# Designing a nanobody against a plasmid stabilization system protein

The target is a plasmid stabilization system protein: MSFQVRLNKKIRSILFSLPRSHQVRIGGLIDKLSENPYPSKARFVAISSANFDIKKCKGHQTRFRVQLGEYRLIYEVDEPNQLVLILKLDTRGDAY

The starting nanobody, numbered sequentially along its chain: QVQLQESGGGLVQPGGSLRLSCTASESTGRILFMGWYRQISGKERELVARIYPALGVTDYSDSVKGRFTITRDNTKNTVYLQMNSLKRGDTAVYYCNALVLVETEFQHIWGQGTQVTVSS

Structure prediction before any mutation:
């Protein structure tokens, strides 16, 4: 059984404004989160284009972050409802 | 909502070729990618090939590079997997797969699967 992944209108807009390589990587991330939204345990994988550095957010049991080059994606897992909510997609250089 | 119609599987000798096709029904969302996974008996399901239609990008597993080609018919929401130089190790059930974003919800859509058997 897979997880349903959702975002909001603001994050959708950011996603489709990203460079091509980032959009491809995020597509792969959505695939990974749908199957297993948790950090991978020890497993040898010969080659994976979908290898993601997922870390749990401090002070939260169900909130995680993924570094995607210049961007950071934060999501929350609602396991009882089989749902992943993308909460934030930080565009770190945009404060200028 | 979105449904996938698959065709093209079958029995073929080693070295032979097959072409799989997969058509997505009408969609009110944006297709992020379409492609194929396969499940070799006794193994986990694995990615074979995918195409990101809006970006014109394709991705292949290492085990099929150079032998399989995924293409899209822009007019029909249809993708094709041309499988050449087939080996006995390619025997598997091949599942068409699409990721579609409808408004703010990603939908992961799977076909029913198509058996490909490479045997003498």
């Amino acid at each position: 059984m897979s997880f349903q992944v959702r975002l909001n209108k603001k994050i959708r807009s950011i996603l489709f404004s990203l460079p091509r390589s980032h959009q491809v990587r995020i597509g792969g991330l959505i695939d990974k989160l749908s199957e297993n939204p948790y950090p991978s345990k020890a497993r040898f994988v010969a080659i994976s284009s979908a290898n993601f550095d997922i870390k749990k957010c401090k002070g939260h049991q169900t909130r995680f972050r993924v570094q995607l080059g210049e961007y950071r994606l934060i999501y929350e897992v609602d396991e009882p409802n089989q749902l992943v909510l993308i909460l934030k997609l930080d565009t770190r250089g945009d404060a200028y | 909502q979105v449904q996938l119609q698959e065709s093209g599987g079958g029995l073929v000798q080693p070295g032979g070729s097959l072409r799989l096709s997969c058509t997505a029904s009408e969609s009110t969302g944006r297709i992020l990618f379409m492609g194929w996974y396969r499940q070799i008996s006794g193994k986990e399901r694995e990615l074979v090939a995918r195409i990101y239609p809006a970006l014109g990008v394709t991705d292949y597993s290492d085990s099929v590079k150079g032998r399989f080609t995924i293409t899209r018919d822009n007019t029909k929401n249809t993708v094709y997997l041309q499988m050449n130089s087939l080996k006995r190790g390619d025997t598997a059930v091949y599942y068409c797969n699409a990721l579609v974003l409808v408004e703010t919800e990603f939908q992961h859509i799977w076909g029913q699967g198509t058996q490909v058997t490479v045997s003498s």

All structures and outcomes here are computed predictions, untested by experiment.

1. The first candidate combines F33Y in CDR1 with E103W in CDR3. F33 rests on the target's helical G27 and D31, and the E103 backbone hydrogen-bonds to target R12. The predicted interface is likely better than the starting one, so this becomes the working design. Y33 adds a hydrogen bond to D31, while W103 keeps the backbone bond and lies against target K9 and R12. Some nearby packing is lost, but the hydroxyl, the ring against those long basic side chains, or both, may outweigh it.

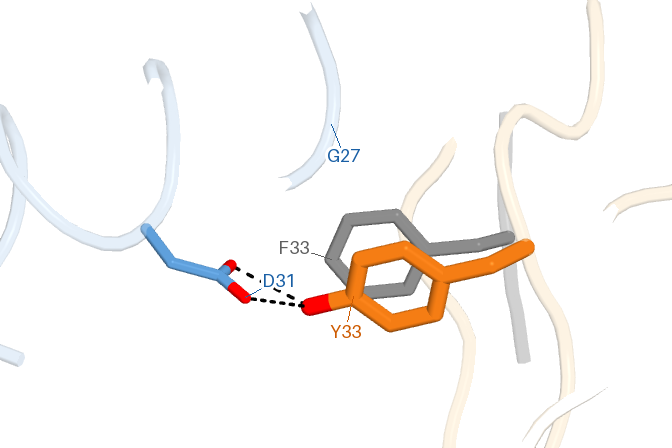
F33Y beside target G27 and D31, with the old side chain gray, the new one orange and target residues blue. In every panel, a dashed line is a polar contact in that particular model; the text follows the consensus of the predictions, so the two can differ.

2. Y33W replaces that tyrosine, and L99S shortens a CDR3 leucine touching target G27 and I30. Carrying both, the nanobody is predicted to bind much more weakly than the working design. It cannot be placed reliably, so I can only infer that tryptophan crowds the helix or serine leaves it uncovered.

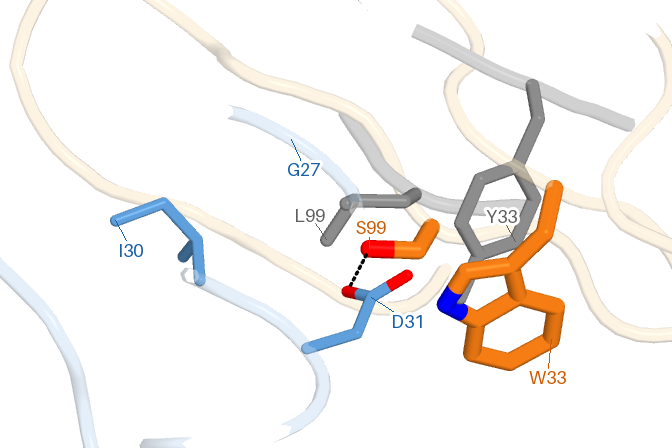
Y33W and L99S with target G27, I30 and D31.

3. Y33M removes the ring and hydroxyl facing target D31, and Y52R changes a CDR2 tyrosine resting on target V24. The prediction flags a possible large loss of affinity, with no dependable binding mode. Methionine cannot donate the hydrogen bond, and arginine may suit a valine poorly.

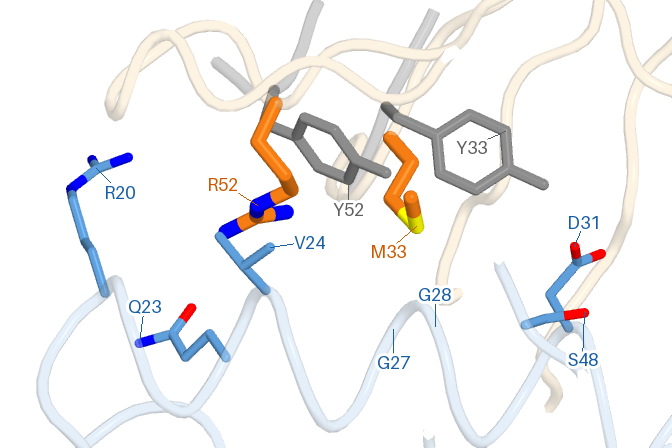
Y33M and Y52R near target V24, G27 and D31.

4. L32V shortens a CDR1 residue grazing target F16, I26 and G27. T104S trims a CDR3 residue that pairs its backbone with target L7 and touches L7 and K9. The modelled interface is likely far worse, and its geometry is uncertain. Each mutation removes just one carbon, and the old contacts hardly explain so large an effect.

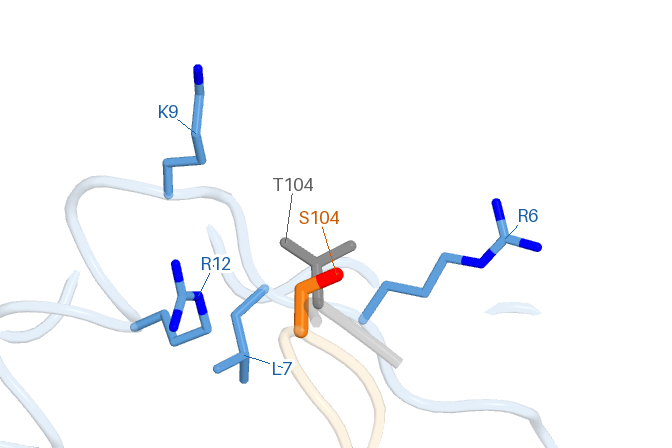
T104S near target L7 and K9.

5. A54G alters a CDR2 residue whose backbone bonds to target R20. F106T replaces a CDR3 ring lying on target V5, L7 and I30, its backbone bonded to Q4 and V5. This candidate is expected to be a much weaker binder, and no convincing complex emerges. Threonine probably underfills the hydrophobic patch, though glycine could also loosen CDR2.

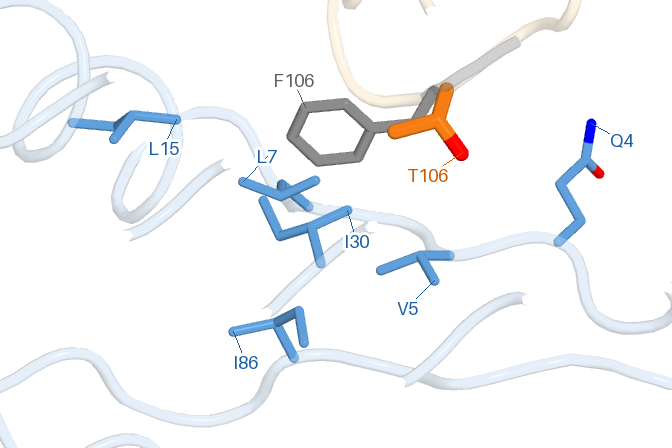
F106T among target V5, L7, L15 and I30.

6. Y33N and R50N change two partners of target D31, the hydrogen-bonding tyrosine and a salt-bridging CDR2 arginine. The computed result points to a large affinity loss. N33 still bonds to D31 but loses the ring's packing, N50 hardly reaches it, and the nanobody shifts. One hydrogen bond apparently cannot stand in for ring and charge together.

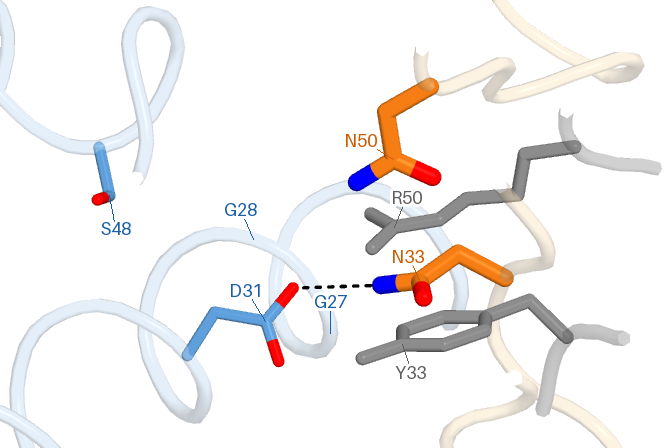
Y33N and R50N near target G27 and D31.

7. P53T changes a CDR2 proline brushing target R20, and T104V swaps the hydroxyl for a methyl beside target L7 and K9. The predicted interface is about equal to that of the working design, which stays. T53 makes no consistent contact, V104 reproduces the threonine's contacts, and binder L32 regains target F16. The hydroxyl seems dispensable here.

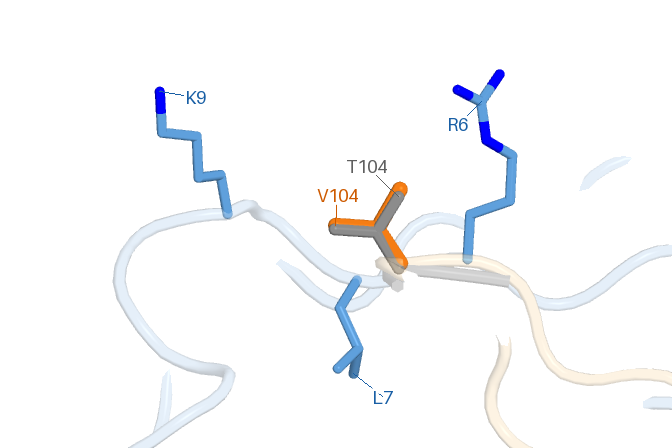
T104V beside target R6, L7 and K9.

8. Y52R again replaces the ring on target V24, now with L99I at the leucine against target G27 and I30. With these, the nanobody is predicted to bind far more weakly and has no trustworthy placement. Arginine's second poor showing casts suspicion on it, although isoleucine's branching could also fit badly.

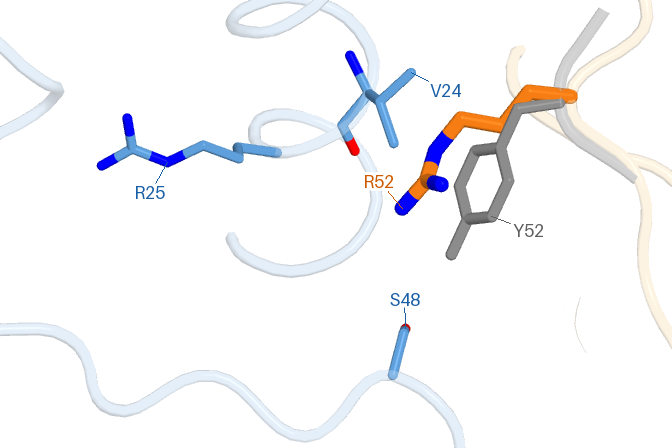
Y52R laid onto the working design's pose, near target V24, R25 and S48.

9. L55V shortens a CDR2 leucine touching target R20 and V24, and H108F replaces a CDR3 histidine hydrogen-bonded to target D31. The prediction suggests an affinity gain, and both are carried forward. V55 keeps only R20, and binder W103 loses its packing against target R12, but F108 spreads over target I30, D31 and S34. That broader coverage plausibly outweighs the lost bond, though neither mutation is tested alone.

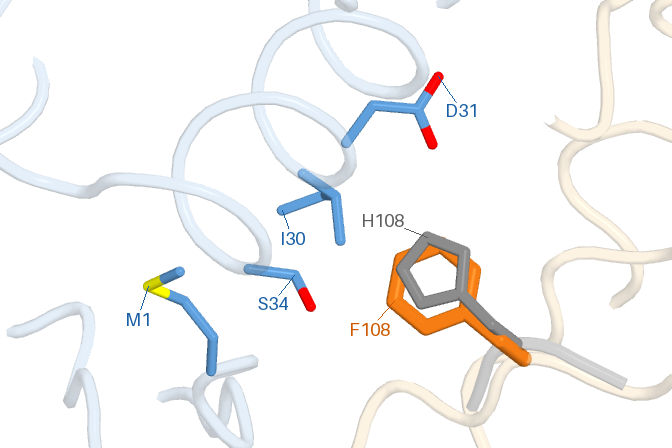
H108F with target I30, D31 and S34.

10. R30T changes a CDR1 arginine that touches target F16 and bonds to Q23, while T104V returns beside target L7 and K9. The modelled interface is likely no different, and neither is kept. T30 retains F16 and V104 retains the backbone pairing, so the Q23 bond seems to matter little in this setting.

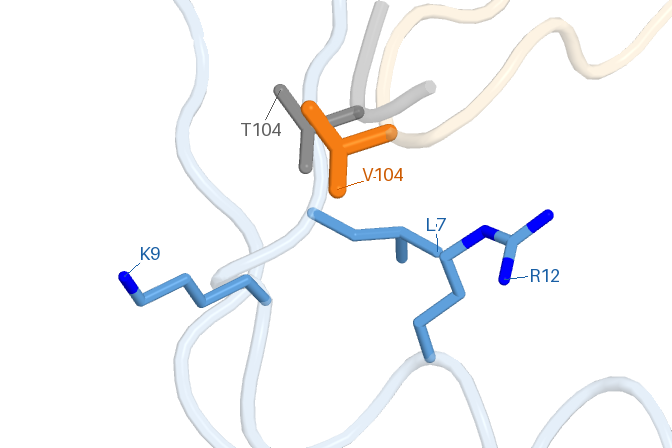
T104V near target L7, K9 and R12.

11. F106Y adds a hydroxyl to the ring on target V5, L7 and I30, and F108I replaces the ring on target I30, D31 and S34. This should be a much weaker binder by prediction, with no settled orientation. A hydroxyl in a nonpolar patch could be costly, as could losing the flat face at 108.

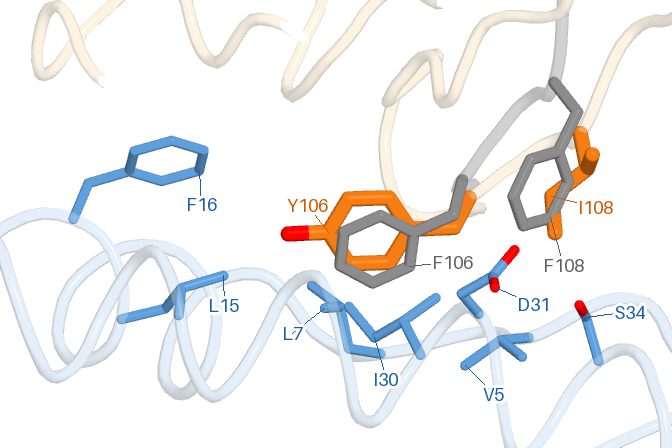
F106Y and F108I with target V5, L7, I30, D31 and S34.

12. V57A trims a CDR2 valine on target V24. E105T replaces a CDR3 glutamate that touches target Q4 and R6 and bonds to Q4. The prediction flags a possible affinity gain, and this becomes the working design. T105 keeps the packing without the bond, and A57 touches target R20. Binder Y52 gains target Q23 and a hydrogen bond to the V24 backbone, while framework L47 meets target I47. Alanine may let CDR2 settle closer, or threonine may favor the extended CDR3 strand.

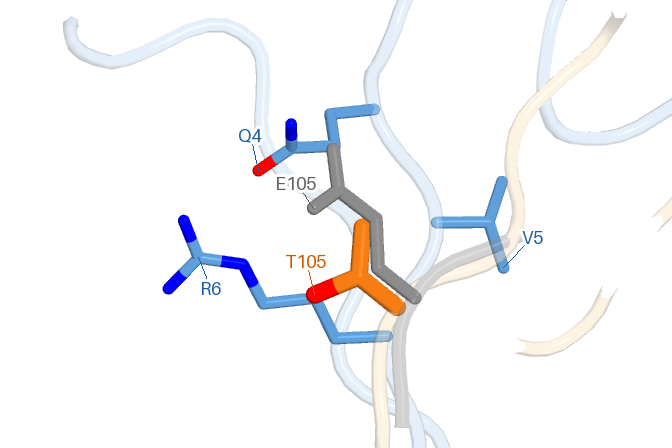
E105T beside target Q4, V5 and R6.

13. R30T is tried at the arginine now touching only target F16, with Y33F removing the hydroxyl bonded to target D31. The predicted interface is likely far worse. T30 keeps F16, but F33 touches only target G27, and binder Y52 loses its newly gained contacts. Losing hold of D31 is a plausible cause.

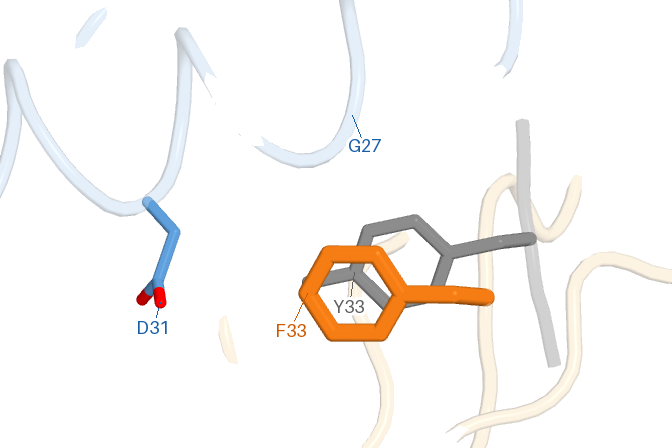
Y33F with target G27 and D31.

14. Y52T shrinks the tyrosine engaging target Q23 and V24, and F106L replaces the ring on target V5, L7, L15 and I30. Carrying these, the nanobody is expected to bind much more weakly, and its position is unresolved. Leucine preserves hydrophobicity, so ring size and shape probably matter at one or both sites.

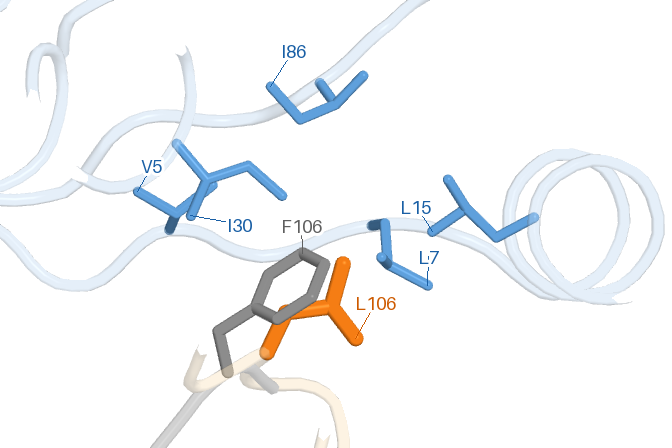
F106L among target V5, L7, L15 and I30.

15. L32I alters the leucine on target F16, and R50H replaces the arginine paired with target D31. The computation signals a large affinity loss. I32 leaves F16 and only skims target Q23 and G27, H50 finds no stable partner, and binder L47 and Y52 lose contacts. Histidine, shorter and mostly neutral, probably cannot replace the salt bridge.

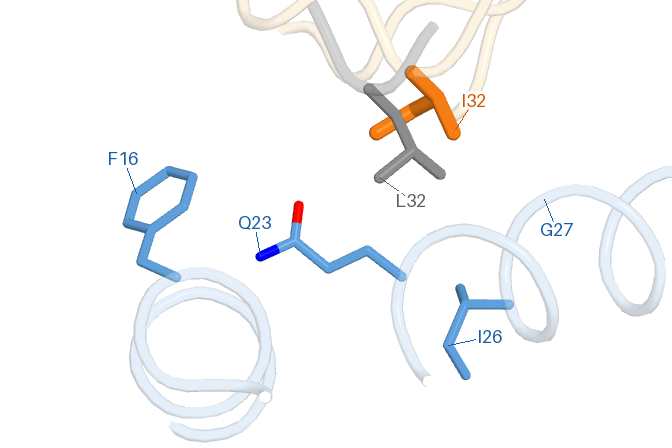
L32I near target F16, Q23, I26 and G27.

16. R30T and T104V are paired again on the current working design, at the contacts with target F16 and with L7 and K9. The modelled interface is likely worse this time. Both keep their local contacts, yet binder Y52 loses target Q23 and its bond to V24, and A57 leaves target R20. Tolerance apparently depends on the background, although the local contacts do not show why.

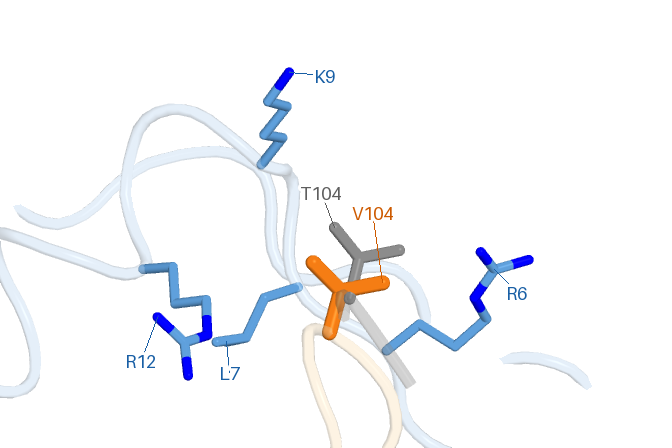
T104V with target R6, L7, K9 and R12.

17. Y33H changes the tyrosine on target G27 and D31, and L101F enlarges a CDR3 leucine touching target L7, R12 and F16. The candidate is predicted to be a much weaker binder. Both retain their contacts, including the D31 bond, and binder F106 gains target F16, but Y52 and A57 lose the same contacts as in candidate 16. The bulkier F101 may disturb the overall seating.

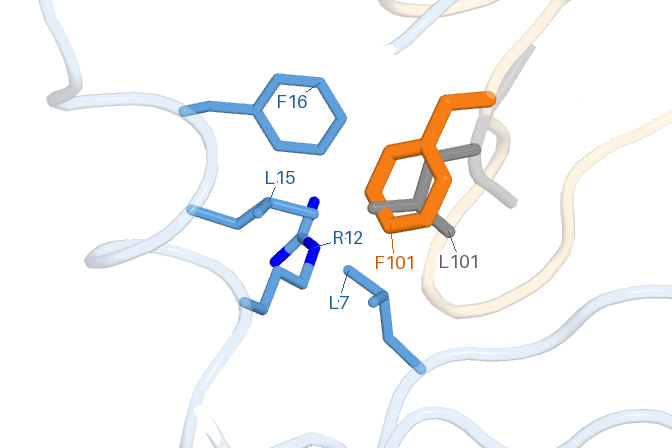
L101F among target L7, R12, L15 and F16.

18. Y33F removes the hydroxyl facing target D31, alongside L101F against target L7, R12 and F16. The prediction again indicates a large affinity loss. F101 keeps its partners and binder L99 gains target G27, but F33 loses D31 and the same CDR2 contacts disappear. Both mutations also appear in other poor candidates, so either could be responsible.

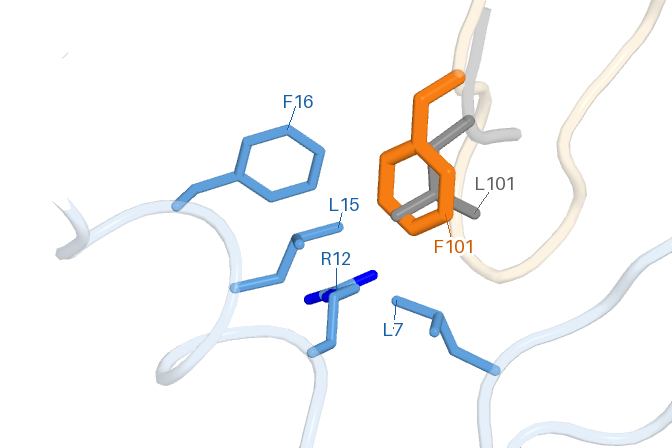
L101F near target L7, R12, L15 and F16.

The best design is candidate 12, carrying F33Y, L55V, V57A, E103W, E105T and H108F. Its interface is confidently modelled and predicted to be far better than the starting one.

Its sequence is: QVQLQESGGGLVQPGGSLRLSCTASESTGRILYMGWYRQISGKERELVARIYPAVGATDYSDSVKGRFTITRDNTKNTVYLQMNSLKRGDTAVYYCNALVLVWTTFQFIWGQGTQVTVSS

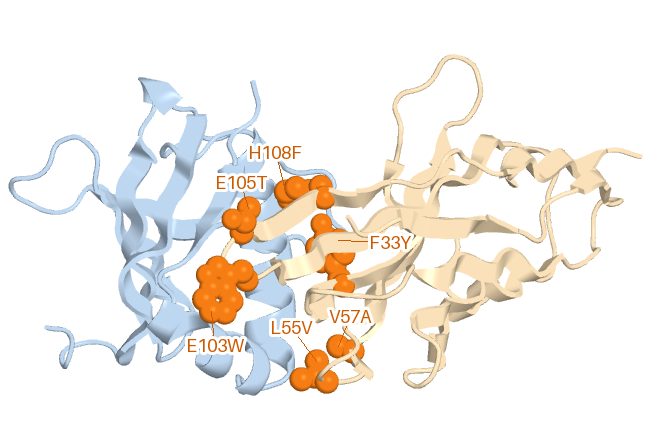
The final complex, with the target pale blue, the binder pale orange and side chains differing from the start as orange spheres.

The predictions favor a binder that grips both the target's strand at V5 and L7 and its helix around D31. On the strand, they favor backbone pairing through binder T104 and F106, with the F106 ring covering target V5, L7, L15 and I30. Beside these, binder W103 lies on target K9 and T105 on Q4 and R6. At target D31, they favor a hydrogen-bonding ring from binder Y33, a salt bridge from R50, and F108 extending over target I30 and S34. Leucines at binder 32, 99 and 101 cover the nonpolar surface around target F16 and I30, while Y52 engages target Q23 and V24, with small residues at binder 55 and 57 near target R20.

Since mutations always come in pairs, individual preferences remain inferences. Still, the predictions argue against replacing binder Y33, R50, Y52 or F106, enlarging L101, or reshaping L32 and L99, and even conservative swaps at 30 and 104 are tolerated only in some backgrounds.